Designing a minibinder for a Jeotgalibacillus DUF2383 protein

The target is a DUF2383 domain-containing protein from Jeotgalibacillus. Its binding site spans helices, strands and loops, mixing acidic side chains with hydrophobic patches. All structures and outcomes here are computed predictions, untested by experiment.

Target sequence: MKLDLTKEQYRELLRAVYLADMVKHSMKETKDHSKSFIDAEQKLYSYHQAFESEDLIEQHDGVFMPTLKMESEESIHLRNYENAILEDQIAAVLARNDLEKEIMSGTVSENEAIDILIQLEEKYHQLIHEKGLSALTVK

Starting binder: MMEEFKEEVRELIEEYDLTPPFRERLEEFLETGSSVRDVRELYLDLHRTIRTDDGTNEDVRALFIFRYLATRNFRPYFFQ

Computed backbone of the complex, before any changes:
């Protein structure tokens, strides 16, 4: 079975595989890296000349790697995702702590809790978005 | 953090059969590197060394591992 790709489809797959590689492997030791993923990645990258994509993939001694251009373009997406996750997790923790206080004080029933949590999360997310993490203090 | 990263770089030098220009640049960093900017400059120099000094597949594989190590230790700053 063969897969027909346009140049643009190939280039989007390169970008997707770069991001997947970084997510999958950046926090793992070398021994835990997926050999089957890396083999698939090298196979995909090997078509870079056929798809006129030498600006995104380069080859040295039979091994293919992303160019600095591709890394620069795609790393922004990874950084933005990591920042958004951090902000969301902080907002969620702060909201949960506030909700627990309201439940312990008896001002919130279980039926109200989900709606109030959503409101608290939106409040903290907006605060962090507007002021950044500098709005937080550590006690 | 930097000293732990440098130990990982020492292990990288031992694990791969690196060309002299590639290995020497890593060894220079081990002696003089002190900041995340130094790590980023090293990465760019290693990329250039592979291209200009007939880097081998061992050099490229080591560069991949170096990138993962730098990302793990110094994100979000490494790609700035």
């Amino acid at each position: 079975m063969k897969l027909d790709l346009t140049k643009e489809q190939y280039r989007e797959l390169l970008r997707a595989v770069y991001l997947a590689d970084m997510v999958k492997h950046s926090m793992k030791e070398t021994k835990d890296h997926s050999k089957s993923f890396i083999d698939a990645e090298q196979k995909l990258y090997s078509y870079h000349q056929a798809f006129e994509s030498e600006d995104l993939i380069e080859q040295h001694d039979g091994v293919f790697m992303p160019t600095l251009k591709m890394e620069s373009e795609e790393s922004i997406h990874l950084r933005n995702y990591e920042n958004a996750i951090l902000e969301d997790q902080i907002a969620a923790v702060l909201a949960r702590n506030d909700l627990e206080k309201e439940i312990m004080s008896g001002t919130v029933s279980e039926n109200e809790a989900i709606d109030i949590l959503i409101q608290l999360e939106e409040k903290y997310h907006q605060l962090i978005h507007e002021k950044g993490l500098s709005a937080l203090t550590v006690k | 953090m930097m000293e732990e990263f440098k130990e990982e770089v020492r292990e990288l030098i031992e694990e791969y059969d690196l060309t002299p220009p590639f290995r020497e640049r890593l060894e220079e960093f081990l002696e003089t590197g002190s900041s995340v900017r130094d790590v980023r400059e090293l990465y760019l120099d290693l990329h250039r060394t592979i291209r200009t000094d007939d880097g081998t597949n061992e050099d490229v594989r080591a560069l991949f591992i170096f990138r993962y190590l730098a990302t793990r230790n110094f994100r979000p700053y490494f790609f700035q």

The 80-residue binder meets the site mainly through helices 3 and 4. Each design is made from, and compared with, the best so far, called the reference.

1. Relative to the starting reference, would R75Y be expected to raise or lower binding? Result: Lower it, most likely. The binder's loop arginine forms a salt bridge with target E82, whereas the tyrosine variant cannot be placed reliably. The positive charge probably matters.

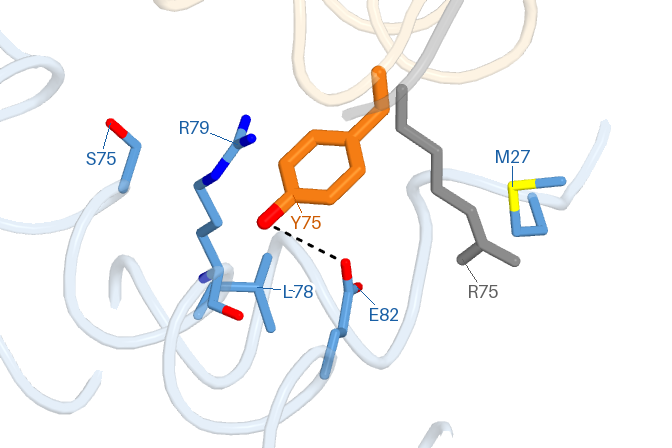
R75Y near target E82, with the old side chain gray, the new one orange and target residues blue. Each close-up shows one of several predicted models, with close polar atoms joined by dashes; the discussion ignores those that don't recur across predictions.

2. How would predicted binding shift with R51S? Result: It would probably strengthen, and this design becomes the reference. On helix 3, a salt bridge to target E58 and packing against target H60 give way to a hydrogen bond to E58. Binder H47 and D54 gain hydrogen bonds to the target's P66 backbone and H60, respectively, suggesting that a small residue lets the helix settle better.

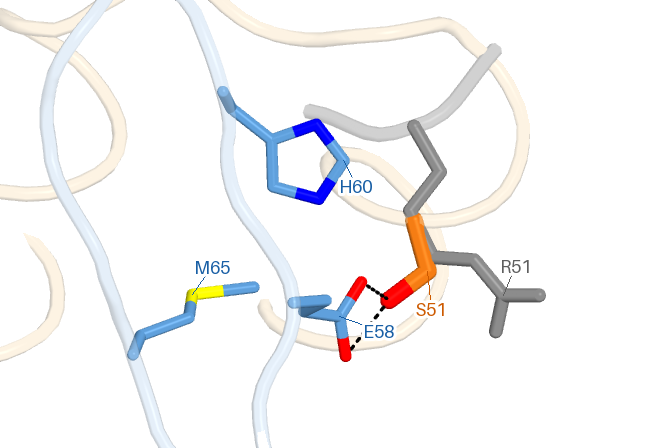
R51S beside target E58, H60 and M65.

3. What's the verdict on L44F, F64R and F78Y? Result: Favorable, with stronger predicted binding; all three carry forward. On helix 4, binder position 64 trades packing against target M65 and P66 for salt bridges to D21 and E41 and contact with I38. Binder F44 meets target L68 more fully, while position 78 makes no lasting contact. Charge pairing plausibly helps, though no replacement is isolated.

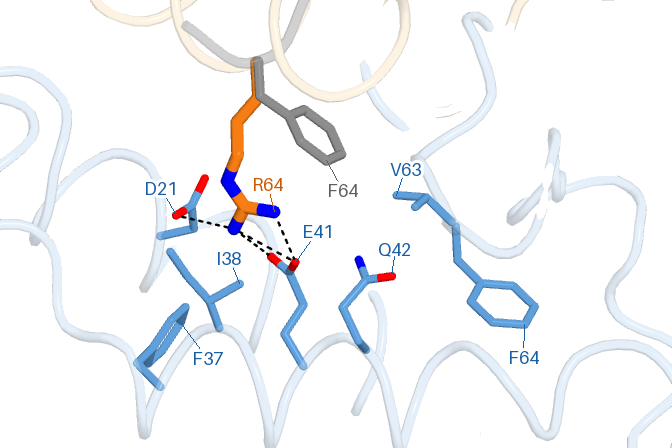
F64R among target D21, I38 and E41.

4. Would the G55N design outcompete the reference? Result: No, it is predicted to lose badly. The binder's loop glycine grazes target H60 and D61; asparagine rests against H60, while binder Y68 loses its hydrogen bond to target H25. These small changes hardly explain the drop. Perhaps the loop needs glycine's backbone freedom.

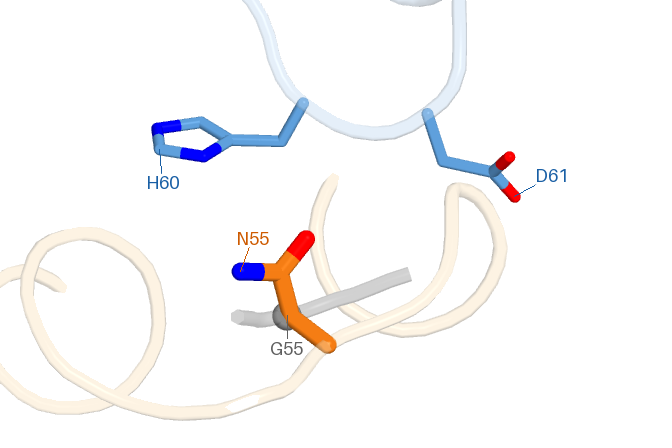
G55N beside target H60 and D61.

5. Do S51N, N57H and F79R compromise predicted binding? Result: Yes, severely. Binder positions 51 and 57 keep their hydrogen bonds to target E58 and D61, and position 79 loses only a faint contact with target S75. Contacts with target M22, H25 and I38 disappear elsewhere, but no single cause stands out.

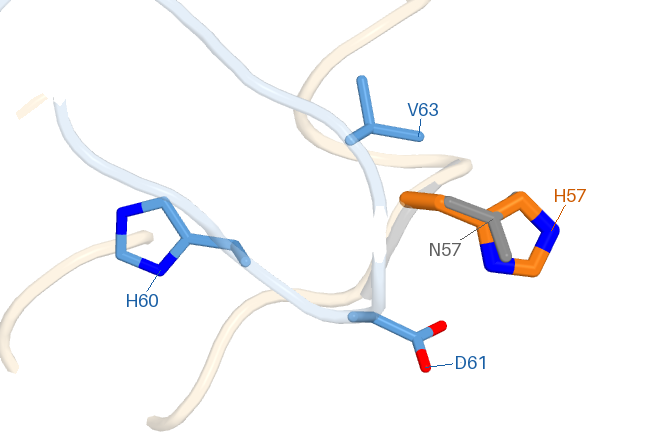
N57H beside target H60, D61 and V63.

6. Would R61E, R64T and F79V be expected to raise or lower binding? Result: Lower it sharply, most likely. No dependable complex emerges. Binder R61 and F79 only brush the target in the reference, so the likelier cost is removing R64's salt bridges to target D21 and E41. An added glutamate may also suit this acidic site poorly.

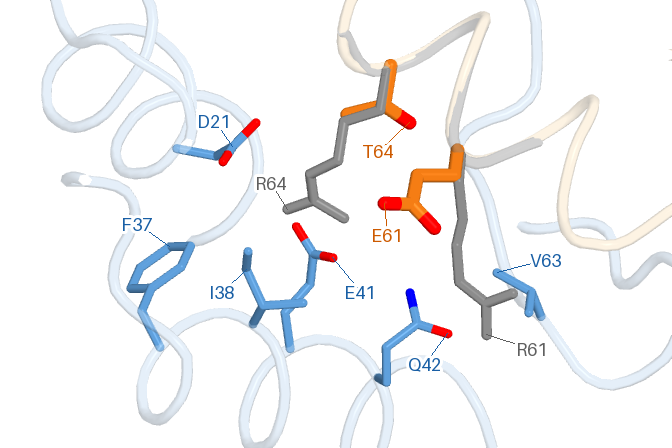
R64T and R61E overlaid on the reference pose, near target D21, E41 and V63.

7. How would predicted binding shift with H47S, L63F and R72K? Result: It would likely weaken greatly. The binder's placement becomes uncertain. Serine probably cannot reproduce binder H47's packing against target M65, T67 and L68, and lysine may miss binder R72's hydrogen bond to the target K28 backbone. Binder L63 has little contact to lose, though the effects cannot be separated.

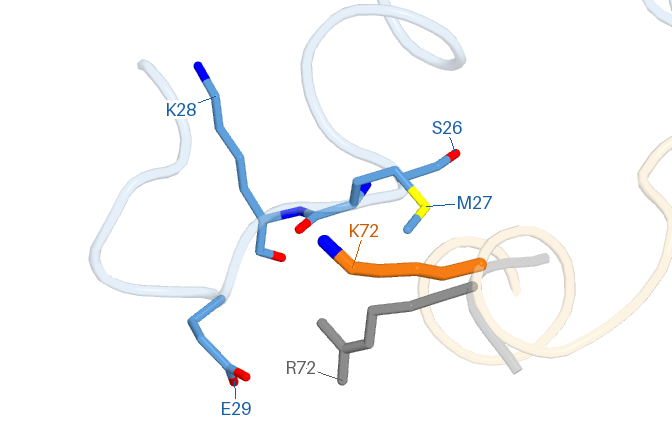
R72K overlaid on the reference pose, near target M27, K28 and E29.

8. Would the R72T design outcompete the reference? Result: No, it is expected to fall far behind. This helix 4 arginine grips a target loop through M27, the K28 backbone and a salt bridge to E29. Threonine, short and neutral, only skims that loop, suggesting a need for arginine's reach and hydrogen bonding.

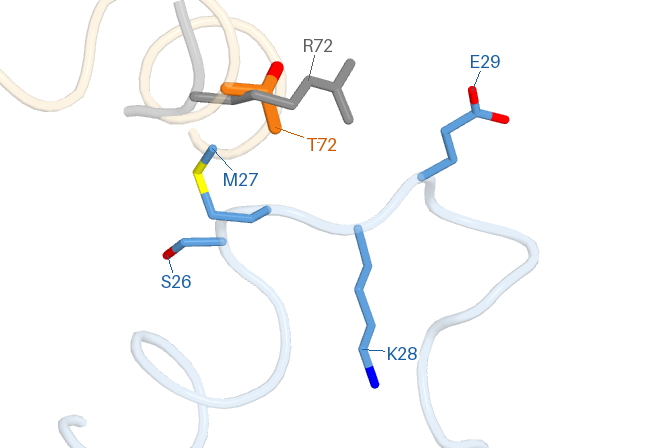
R72T beside target M27, K28 and E29.

9. Do N57A, R64K and Y77R compromise predicted binding? Result: Yes, heavily. The variant finds no convincing position. Alanine removes a side-chain partner for target D61, and lysine, although positive, may span target D21 and E41 less well than arginine. Binder Y77 only grazes target L78 beforehand. Which replacement matters most is unresolved.

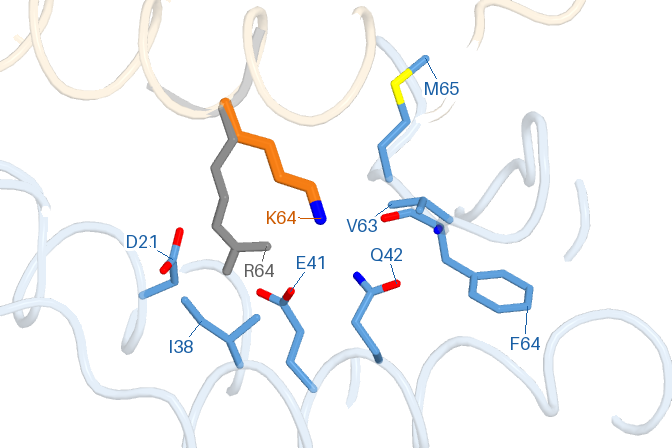
R64K overlaid on the reference pose, near target D21, I38 and E41.

10. Would S51R be expected to raise or lower binding? Result: Lower it greatly, most likely. Serine's hydrogen bond to target E58 goes, and arginine finds no stable partner. The binder shifts, and its R75 separates from target E82. Size seems to outweigh charge at position 51.

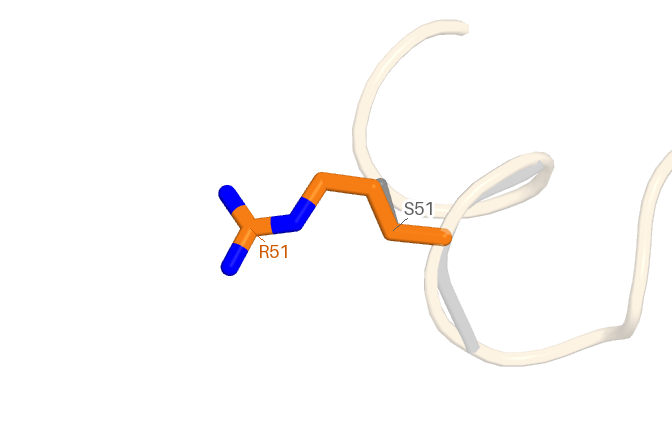
S51R, with the old binder overlaid on the new pose.

11. How would predicted binding shift with N57K, V60Q and R67V? Result: It would likely weaken drastically. No trustworthy arrangement results from these helix 4 replacements. Valine cannot supply binder R67's salt bridges to target D21 and E71, glutamine puts a polar group where binder V60 meets target V63 and M65, and lysine replaces a partner of target D61. Any could contribute.

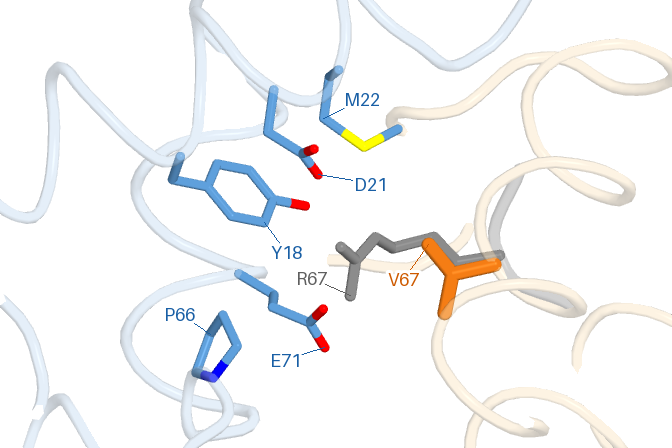
R67V overlaid on the reference pose, near target D21, M22 and E71.

12. What's the verdict on N57A, Y68N and Y77R? Result: Unfavorable, with weaker predicted binding. Binder N68 forms new hydrogen bonds, including to target T30 and H33, but gives up tyrosine's packing against target D21, H25 and S26. Binder R67 also loses its bridge to D21, A57 keeps only the backbone hydrogen bond to target D61, and R77 scarcely reaches the target. Extra hydrogen bonds apparently do not offset the losses.

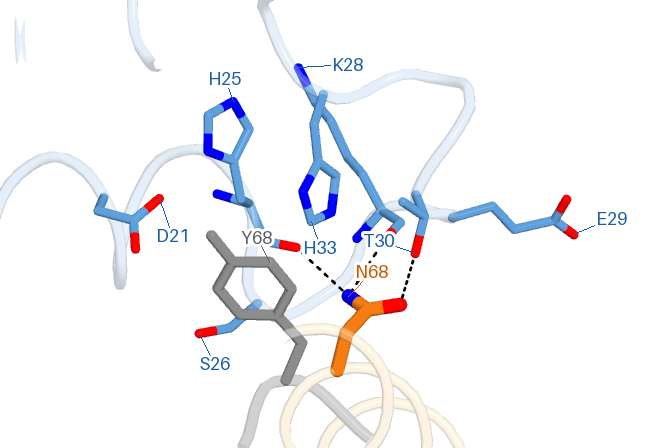
Y68N among target D21, H25, T30 and H33.

13. Would a design with Y43Q, N57V and Y77I outcompete the reference? Result: No, it is predicted to lose by a wide margin. Binder Q43 still hydrogen-bonds to target E71 but lacks the ring's packing, V57 touches target D61 without hydrogen bonds, and I77 has no regular partner. The binder also shifts, so the damage may be shared.

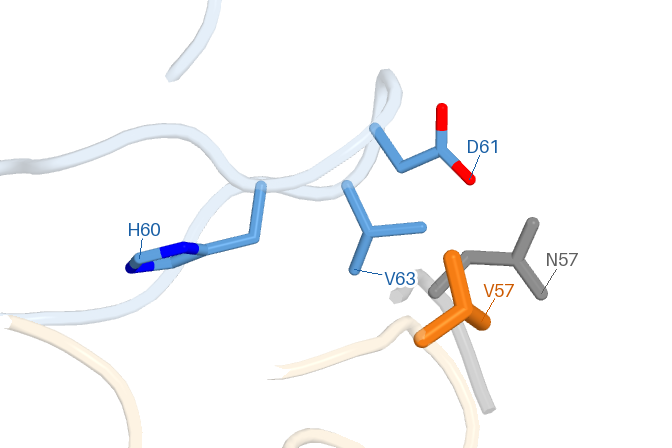
N57V beside target H60, D61 and V63.

14. Do N57F, R67I and F79Q compromise predicted binding? Result: Yes, severely. The complex is too uncertain to assign contacts. Again a hydrophobic residue replaces the arginine bridging target D21 and E71, which suggests that charge matters there, although both such designs also alter binder N57.

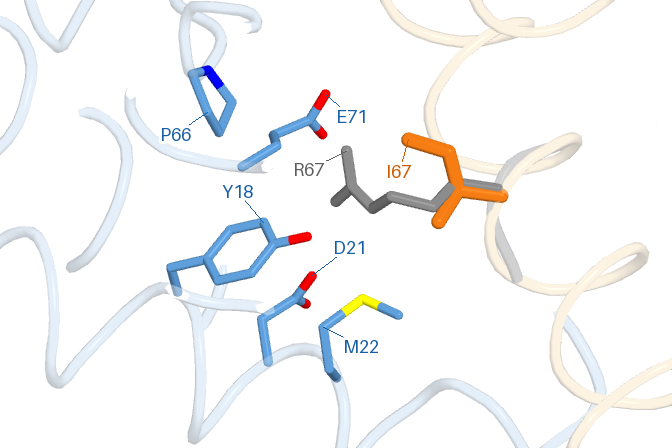
R67I overlaid on the reference pose, near target D21, M22 and E71.

15. Would R48K, I50E and F79H be expected to raise or lower binding? Result: Lower it steeply, most likely. No reliable placement is found. Binder R48 and F79 make only glancing contacts in the reference, whereas I50 lies against target H60 and M65. A carboxylate in that packed position is the likeliest culprit, though it is not tested alone.

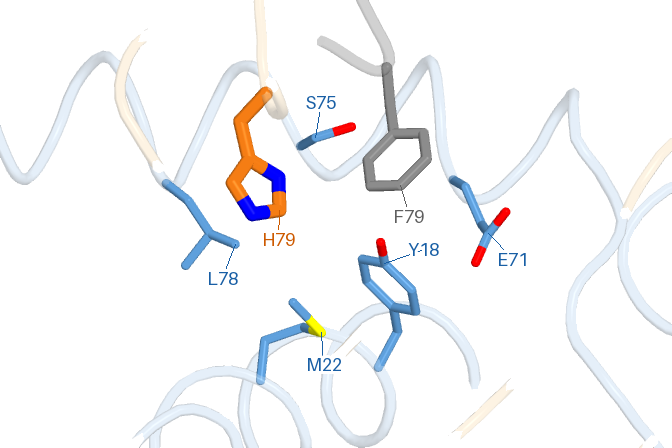
F79H overlaid on the reference pose, near target M22 and S75.

16. How would predicted binding shift with S51R, N57A and I65H? Result: It would likely weaken greatly. Binder positions 51 and 57 lose side-chain hydrogen bonds to target E58 and D61, while position 65 stays marginal. Binder R72 also releases target M27 and K28. The outcome is consistent with arginine fitting poorly at 51.

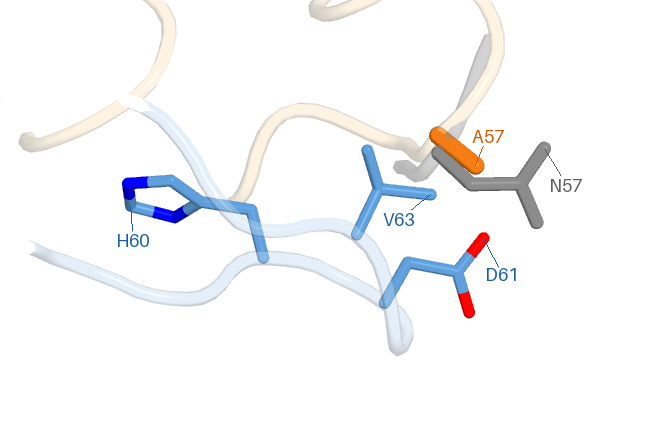
N57A beside target H60, D61 and V63.

17. What's the verdict on N57A, T71Y and Y78F? Result: Favorable, with stronger predicted binding; this design becomes the reference. On helix 4, binder Y71 keeps threonine's contacts with target M22 and S26, adds M27 and L78, and hydrogen-bonds to E82. Binder A57 retains packing and a backbone hydrogen bond with target D61, while F78 remains unengaged. Tyrosine's ring and hydroxyl plausibly suit this hydrophobic patch with its acidic edge, but its contribution is not isolated.

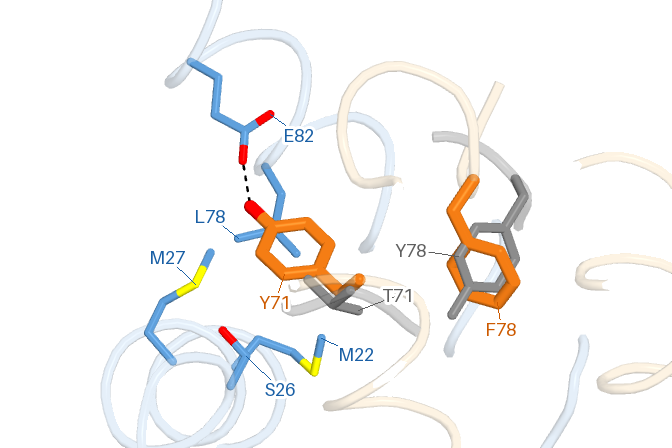
T71Y and Y78F, with target M22, M27, L78 and E82.

18. Would a design with S51R, Y68D and R75P outcompete the reference? Result: No, it is predicted to bind far more weakly. Binder R51 gains a salt bridge to target E58, but P75 forfeits the one to target E82. Binder D68 keeps only target S26 from tyrosine's broad footprint and may repel target D21.

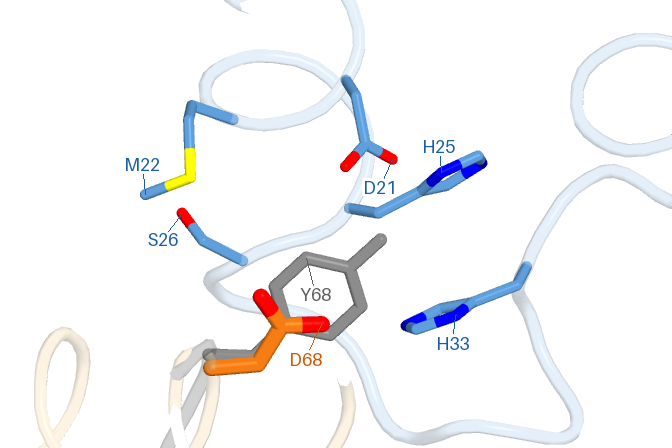
Y68D among target D21, H25, S26 and H33.

Design 17 is the best overall, with far better predicted binding than the start. It carries L44F, R51S, N57A, F64R and T71Y.

Final binder: MMEEFKEEVRELIEEYDLTPPFRERLEEFLETGSSVRDVRELYFDLHRTISTDDGTAEDVRALRIFRYLAYRNFRPYFFQ

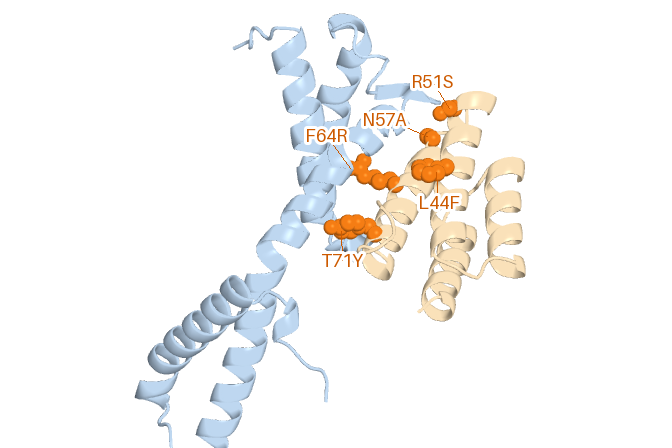
The final complex, with the target pale blue, the binder pale orange and side chains that differ from the start as orange spheres.

The predictions favor binder arginines at 64 and 67 for target D21, E41 and E71, at 72 for the target loop around M27, and at 75 for target E82. They favor tyrosines at binder positions 43, 68 and 71, which combine packing with hydrogen bonds, and binder F44, H47, I50 and V60 over the patch around target M65 and L68. Small residues suit binder positions 51 and 55, and alanine can serve at 57, where the backbone bonds to target D61. Many of these preferences rest on combined replacements. The predictions argue against bulk at 51 or 55, replacing the interface arginines, and putting acidic side chains at packed positions facing this already acidic site.